Engineer: The target is a YHS domain-containing protein from Actinomycetes, possibly just one domain of it: MAHEHNHDHGHEHAHGGHSHTPAAAPGEELAQCPVMPGSMAVKAEAEAAGLVREYEGTTYYLCCDACAPMFDADPAQYVGA

The starting binder is a nanobody: QVQLQESGGGLVQPGGSLRLSCAASGSLSSNHMEGWYRQTPGNQRELVATIHEHYPPYYADSLKGRFTISRENAENTVYLQMNSLKPEDTAIYYCKYMEASEYYRAPEYWGQGTQVTVSS

How does it sit?

Analyst: Every structure and binding outcome here is computed, and none is measured. Numbering runs sequentially along each chain, without an antibody scheme. The nanobody's CDR2 and framework L47 cover a largely helical target surface including A66, P69, M70 and Y78. CDR1 and CDR3 meet the target's M36 to M40 stretch, partly through backbone hydrogen bonds, and binder K96 forms a salt bridge with target D65.

Engineer: What happens with Y58→F and Y104→K?

Analyst: Computed binding holds about level, so the starting design stays. F58 covers target P69, M70 and A73 as the tyrosine does, suggesting the hydroxyl adds little. In CDR3, Y104 rests on target T21, whereas K104 only grazes M40 and V42 in a shifted pose.

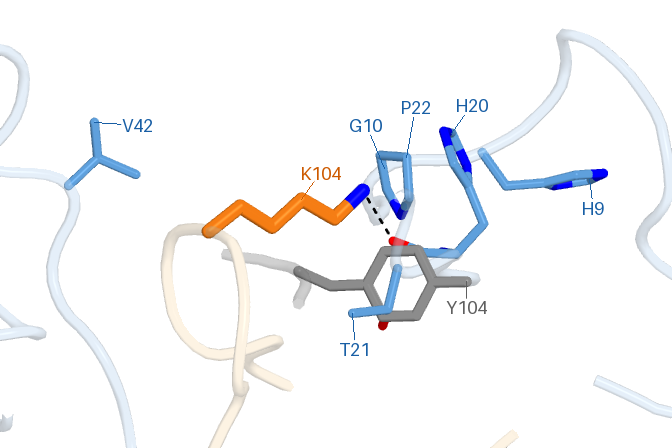
Y104→K near target T21, P22 and V42, with the old binder laid onto the new pose, the old side chain gray, the new one orange and target residues blue. These views use one predicted model apiece and draw its polar contacts as dashes; the text counts only contacts that most of the models share.

Engineer: And H52→S, M98→Y and S101→N?

Analyst: Computed binding goes up, making this the best design so far. In CDR3, Y98 keeps methionine's contact with target M36, adds C64 and A66, and hydrogen-bonds to D65. A ring with a polar tip plausibly suits that greasy patch beside an acid, though the replacements share the credit. N101 keeps the backbone bond to target M40, and S52 gives up only faint contacts.

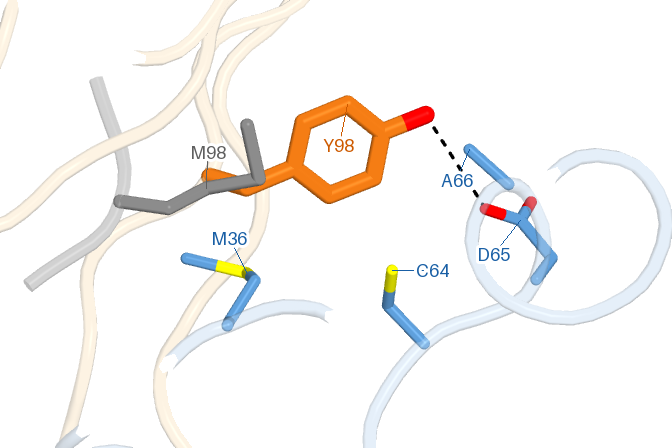
M98→Y beside target M36, C64, D65 and A66.

Engineer: What do A106→P and P107→K do on top of that?

Analyst: They send computed binding up, and both join the best design so far. Neither CDR3 position has a steady contact beforehand. P106 now nestles against target M36 and C63, while K107 stays free. Binder Y104 also gains target A24 and a hydrogen bond to E28, so moving the proline may reshape the loop favorably.

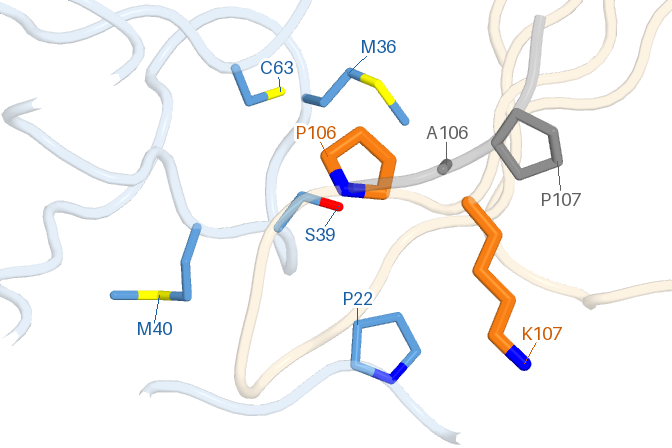
A106→P and P107→K with target P22, M36, S39 and C63.

Engineer: How about T50→L with N101→S?

Analyst: Down goes computed binding, and neither is kept. S101 retains asparagine's backbone bonds. In CDR2, L50 adds target A66 to threonine's M70 contact, but binder L47 loses A66 and binder Y37 loses its hydrogen bond to target D65. The larger leucine may crowd its framework neighbors.

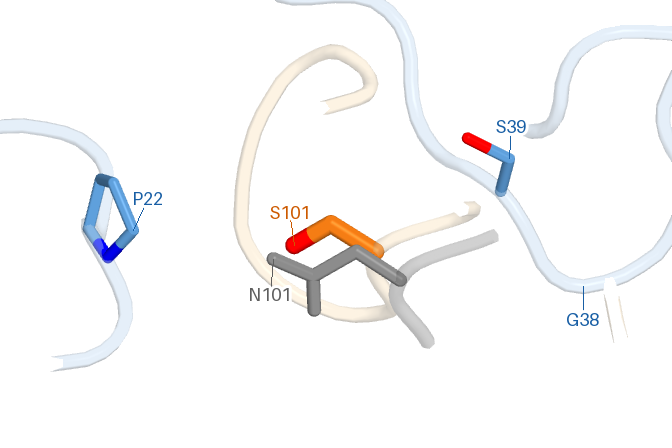
N101→S near target P22, G38 and S39.

Engineer: Suppose we take Y55→L, Y58→I and Y104→W?

Analyst: Computed binding goes down sharply, so the tyrosines stay. L55 keeps target Y78 but loses P37, Q77 and the hydrogen bond to P34's backbone. I58 no longer reaches target A73. W104 holds target L30, V42 and M40 but gives up P22 to A24 and the E28 bond. Any of these losses could contribute.

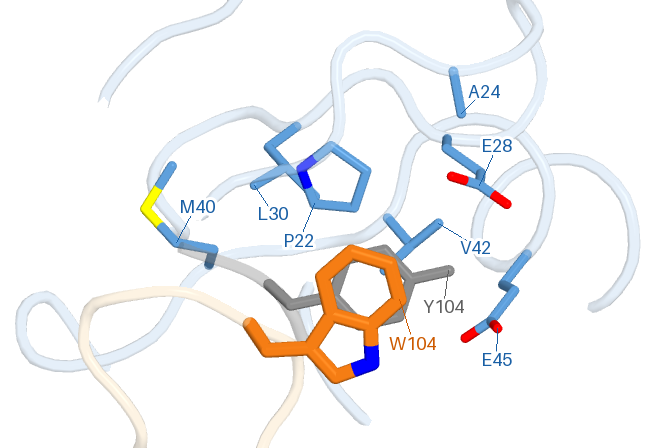
Y104→W among target P22, A24, E28, L30 and V42.

Engineer: What about M33→A and E99→S?

Analyst: That pair takes computed binding far down and is dropped. M33, in CDR1, lies against target M36 and M70, while alanine scarcely reaches M36. Position 99 makes little contact either way, so I suspect the lost hydrophobic filling, although binder N101 also loses its backbone bond to target M40.

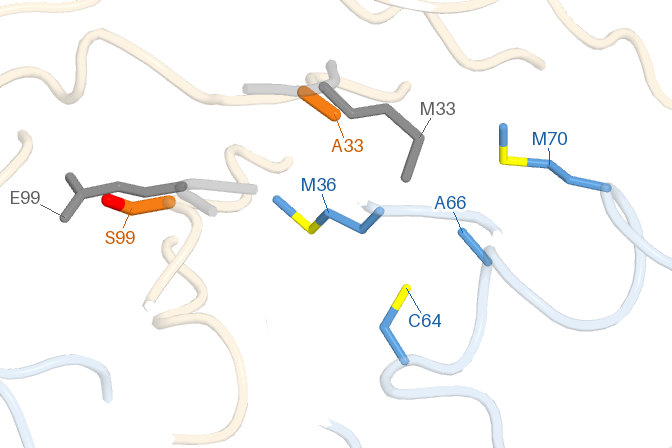
M33→A and E99→S with target M36, A66 and M70.

Engineer: And N31→D, T50→G and Y55→Q?

Analyst: Computed binding barely moves, leaving the best design so far unchanged. D31 loses the hydrogen bond to target P37's backbone, G50 leaves M70, and Q55 keeps Q77 and Y78 but not P34 or P37. The contacts don't explain why this costs so little.

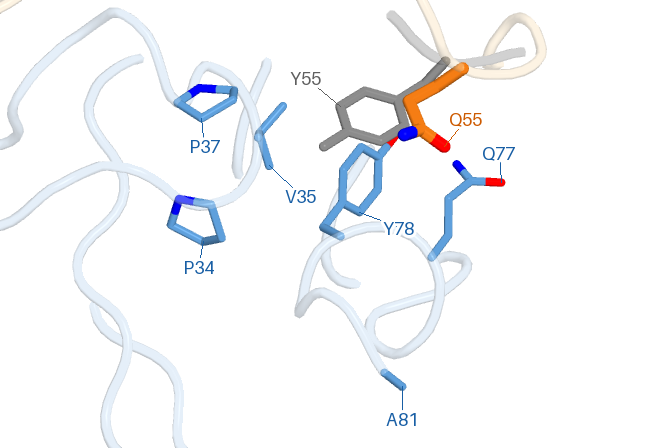
Y55→Q near target P34, P37, Q77 and Y78.

Engineer: Where do P56→N, E99→Y and P106→A lead?

Analyst: To a large drop in computed binding, so none carries forward. N56 adds a backbone bond to target Q77, and Y99 finds no steady partner. A106 keeps target M36 and bonds to S39 but loses C63. Removing the prolines may loosen both loops, which would fit binder H54 and Y55 losing contacts too.

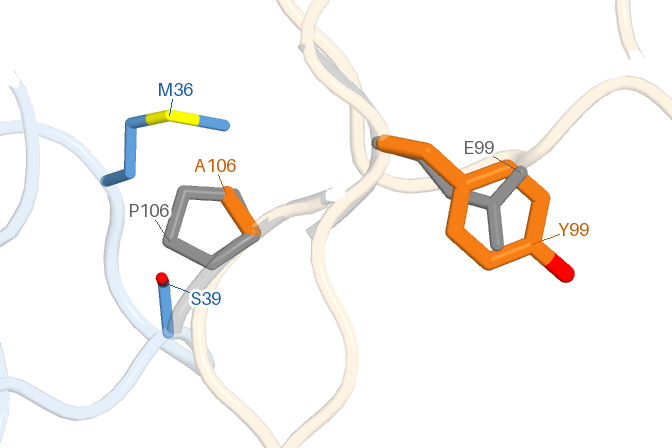
P106→A and E99→Y with target M36 and S39, the old binder laid onto the new pose.

Engineer: What of Y55→N, N101→G and P106→I?

Analyst: Computed binding goes down steeply, and these are set aside. N55 bonds to target V35's backbone instead of P34's and loses P37 and Q77. I106 actually adds target C64, but G101 loses the backbone bonds to S39 and M40, and binder E102 loses its bond to target G38. A more flexible CDR3 may pair less well with that stretch.

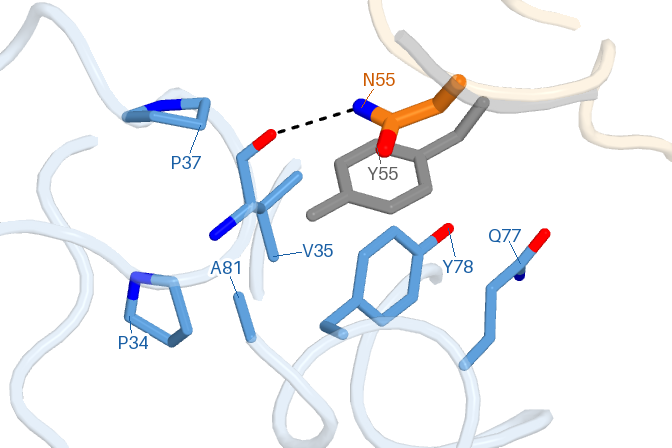
Y55→N near target P34, V35, P37 and Y78.

Engineer: Take Y55→T, Y103→R and P106→V.

Analyst: Computed binding ends up far down, so the best design so far stands. T55 retains only target Y78, V106 holds C63 without M36, and position 103 remains peripheral. Binder R105 gains a salt bridge with target E28 as binder Y104 loses its bond there, which apparently cannot offset the losses.

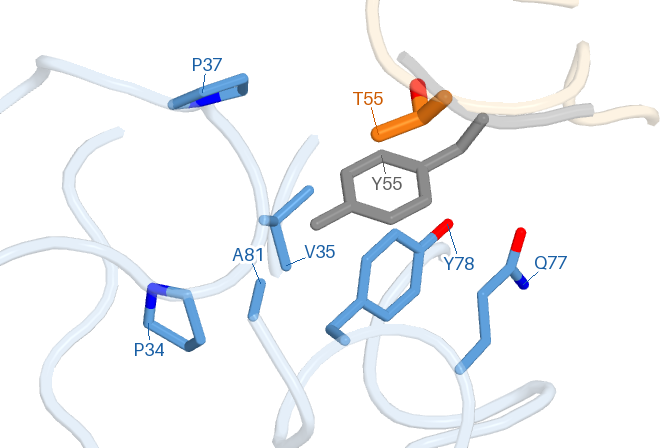
Y55→T near target P34, P37, Q77 and Y78.

Engineer: How do Y98→I, N101→Q and Y104→V fare?

Analyst: With those, computed binding goes down, and they are discarded. I98 still touches target M36 and C64 but has no hydroxyl for D65. Q101 loses its backbone bonds. V104 merely brushes target M40, probably too short for the patch that tyrosine spans from P22 to V42.

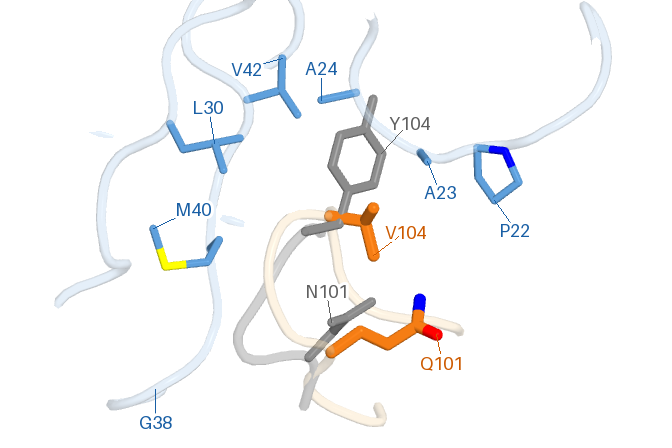
Y104→V and N101→Q among target P22, L30, G38, M40 and V42.

Engineer: And E53→D, H54→Y and A100→G?

Analyst: Computed binding goes up, and this becomes the best design so far. In CDR2, Y54 extends histidine's contact with target P37 to M36, a plausible benefit of a larger ring on a nonpolar surface. D53 has no steady contact and G100 only light ones. Binder N31 shifts its hydrogen bond from target P37 to G38, perhaps because glycine leaves room, while binder N101 loses its bond to target M40.

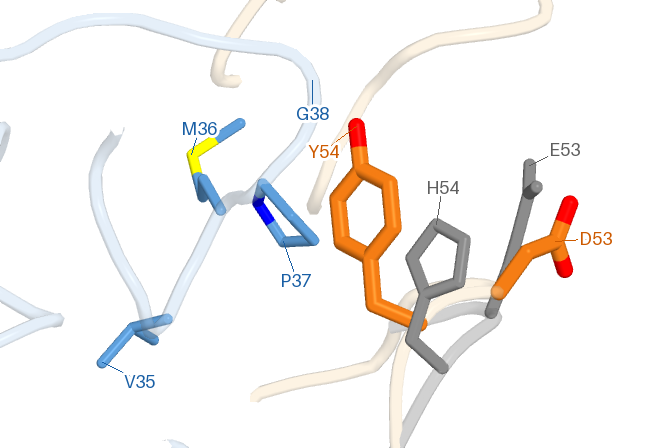
H54→Y and E53→D with target V35, M36, P37 and G38.

Engineer: From there, what about Y54→M and Y98→N?

Analyst: Computed binding goes down a long way, so both tyrosines remain. M54 touches target P37 but not M36. N98 keeps target M36 and C64 but loses A66 and the D65 hydrogen bond. Asparagine is polar, yet probably too short to stand in for tyrosine.

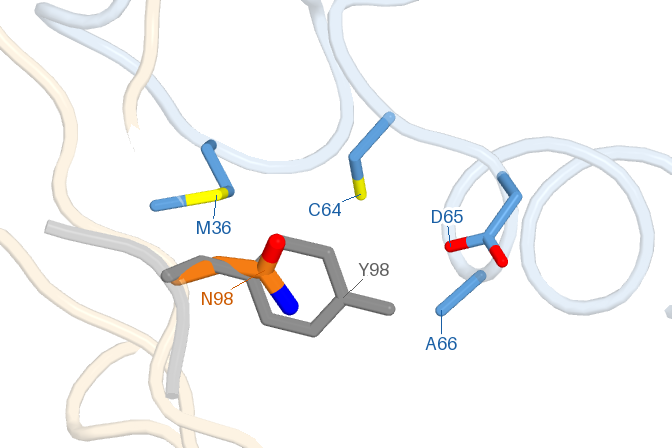
Y98→N beside target M36, C64, D65 and A66.

Engineer: What comes of Y58→I with N101→G?

Analyst: A large fall in computed binding, and neither is retained. I58 again misses target A73. G101 loses hydrogen bonds to target P22, G38 and S39, and binder N31 lets go of G38 too. Both replacements appear only in designs that fall, so I can't divide the blame.

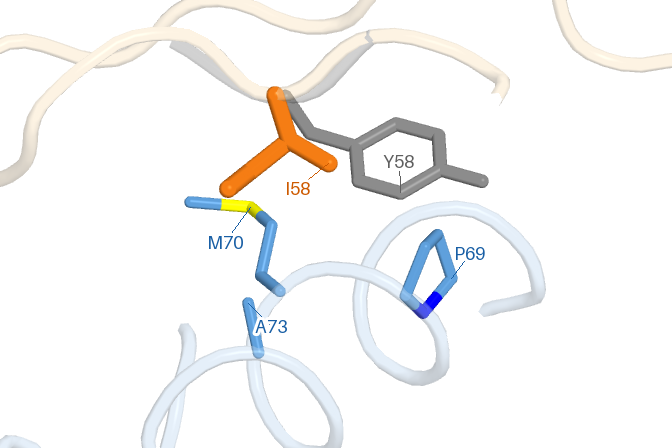
Y58→I beside target P69, M70 and A73, with the old binder laid onto the new pose.

Engineer: Consider G100→S, Y103→W and Y104→K.

Analyst: These push computed binding far down and are left behind. S100 bonds to target S39, and W103 gains Q32, M40 and G38. But K104 keeps only the backbone bond to target M40, losing tyrosine's packing and E28 bond. Lysine is tolerated in the starting design, perhaps because Y104 has little to lose there.

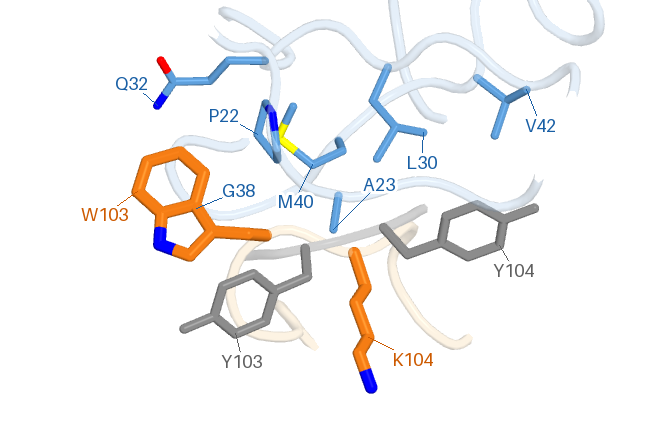
Y104→K and Y103→W among target P22, L30, Q32, M40 and V42.

Engineer: And G100→A with K107→L?

Analyst: Computed binding goes down, so the best design so far holds. L107 touches target P22 just as lysine does. A100 presses on target G38, while binder N31 loses G38 and binder Y54 loses target M36. The design with S100 shows the same losses, suggesting that even a small side chain here displaces its neighbors.

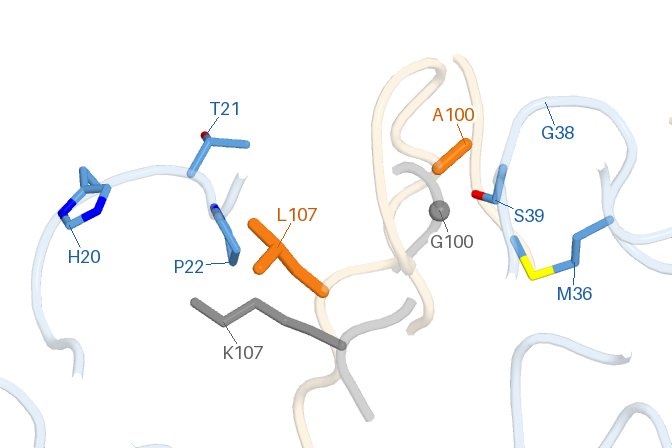
G100→A and K107→L with target P22, M36, G38 and S39.

Engineer: What follows from Y55→H, Y58→F and Y104→G?

Analyst: The set brings computed binding down and is not adopted. H55 keeps target Y78 and bonds to V35's backbone but loses P34, P37 and Q77. F58 misses target A73 this time. G104 preserves the backbone bond to target M40, but the missing ring is a likely cost.

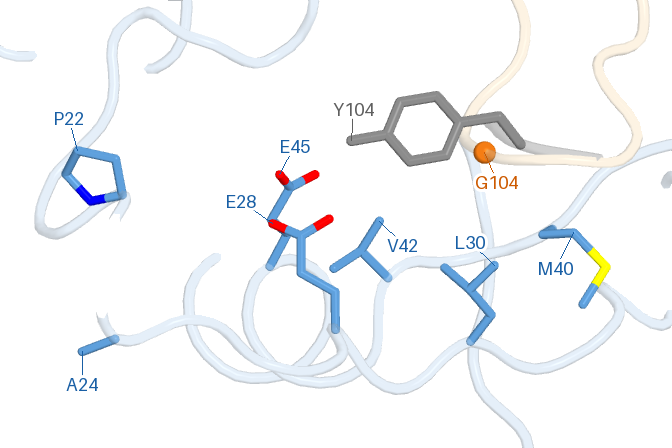
Y104→G among target P22, A24, E28, L30 and V42.

Engineer: How about Y55→S and E108→M?

Analyst: Computed binding is essentially unchanged, and the best design so far stays. S55 gives up tyrosine's packing and its bond to target P34. M108 removes a negative charge near target D65 and touches C64. These effects may cancel, or Y55 may matter less than its contacts suggest.

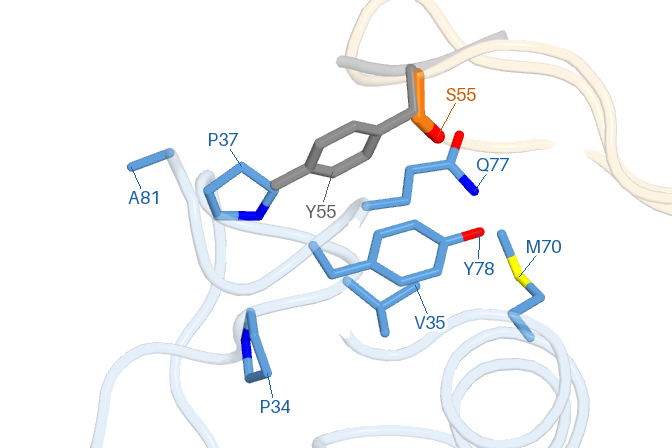
Y55→S near target P34, P37, Q77 and Y78.

Engineer: Which design is best overall?

Analyst: It carries H52→S, E53→D, H54→Y, M98→Y, A100→G, S101→N, A106→P and P107→K. Its computed binding is far up on the start, and its predicted interface is confident: QVQLQESGGGLVQPGGSLRLSCAASGSLSSNHMEGWYRQTPGNQRELVATISDYYPPYYADSLKGRFTISRENAENTVYLQMNSLKPEDTAIYYCKYYEGNEYYRPKEYWGQGTQVTVSS

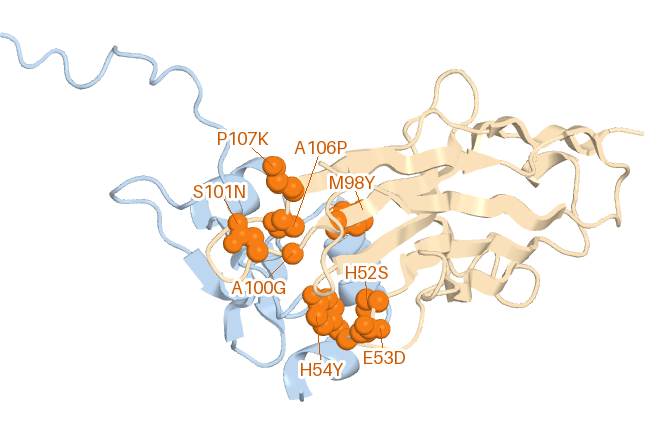
The whole final complex, target pale blue and binder pale orange, with side chains that differ from the start as orange spheres.

Engineer: So what does this target want from a binder?

Analyst: The predictions favor nonpolar cover around target M36 from binder M33, Y54, Y98 and P106, and an aromatic ring at binder 58 over target P69, M70 and A73. Target D65 suits hydrogen bonds from binder Y37 and Y98 and a positive charge from K96. In CDR3, they favor glycine at 100, asparagine at 101 bonding along target G38 and S39, and tyrosine at 104, packing on target L30 and V42 while bonding to E28.

They disfavor shrinking binder 33, 98 or 104, losing proline 106, putting glycine at 101, or adding bulk at 50 or 100. Position 55 is less clear, since glutamine and serine both appear in designs that hold level. Every replacement comes with others, so these preferences are inferences about single positions.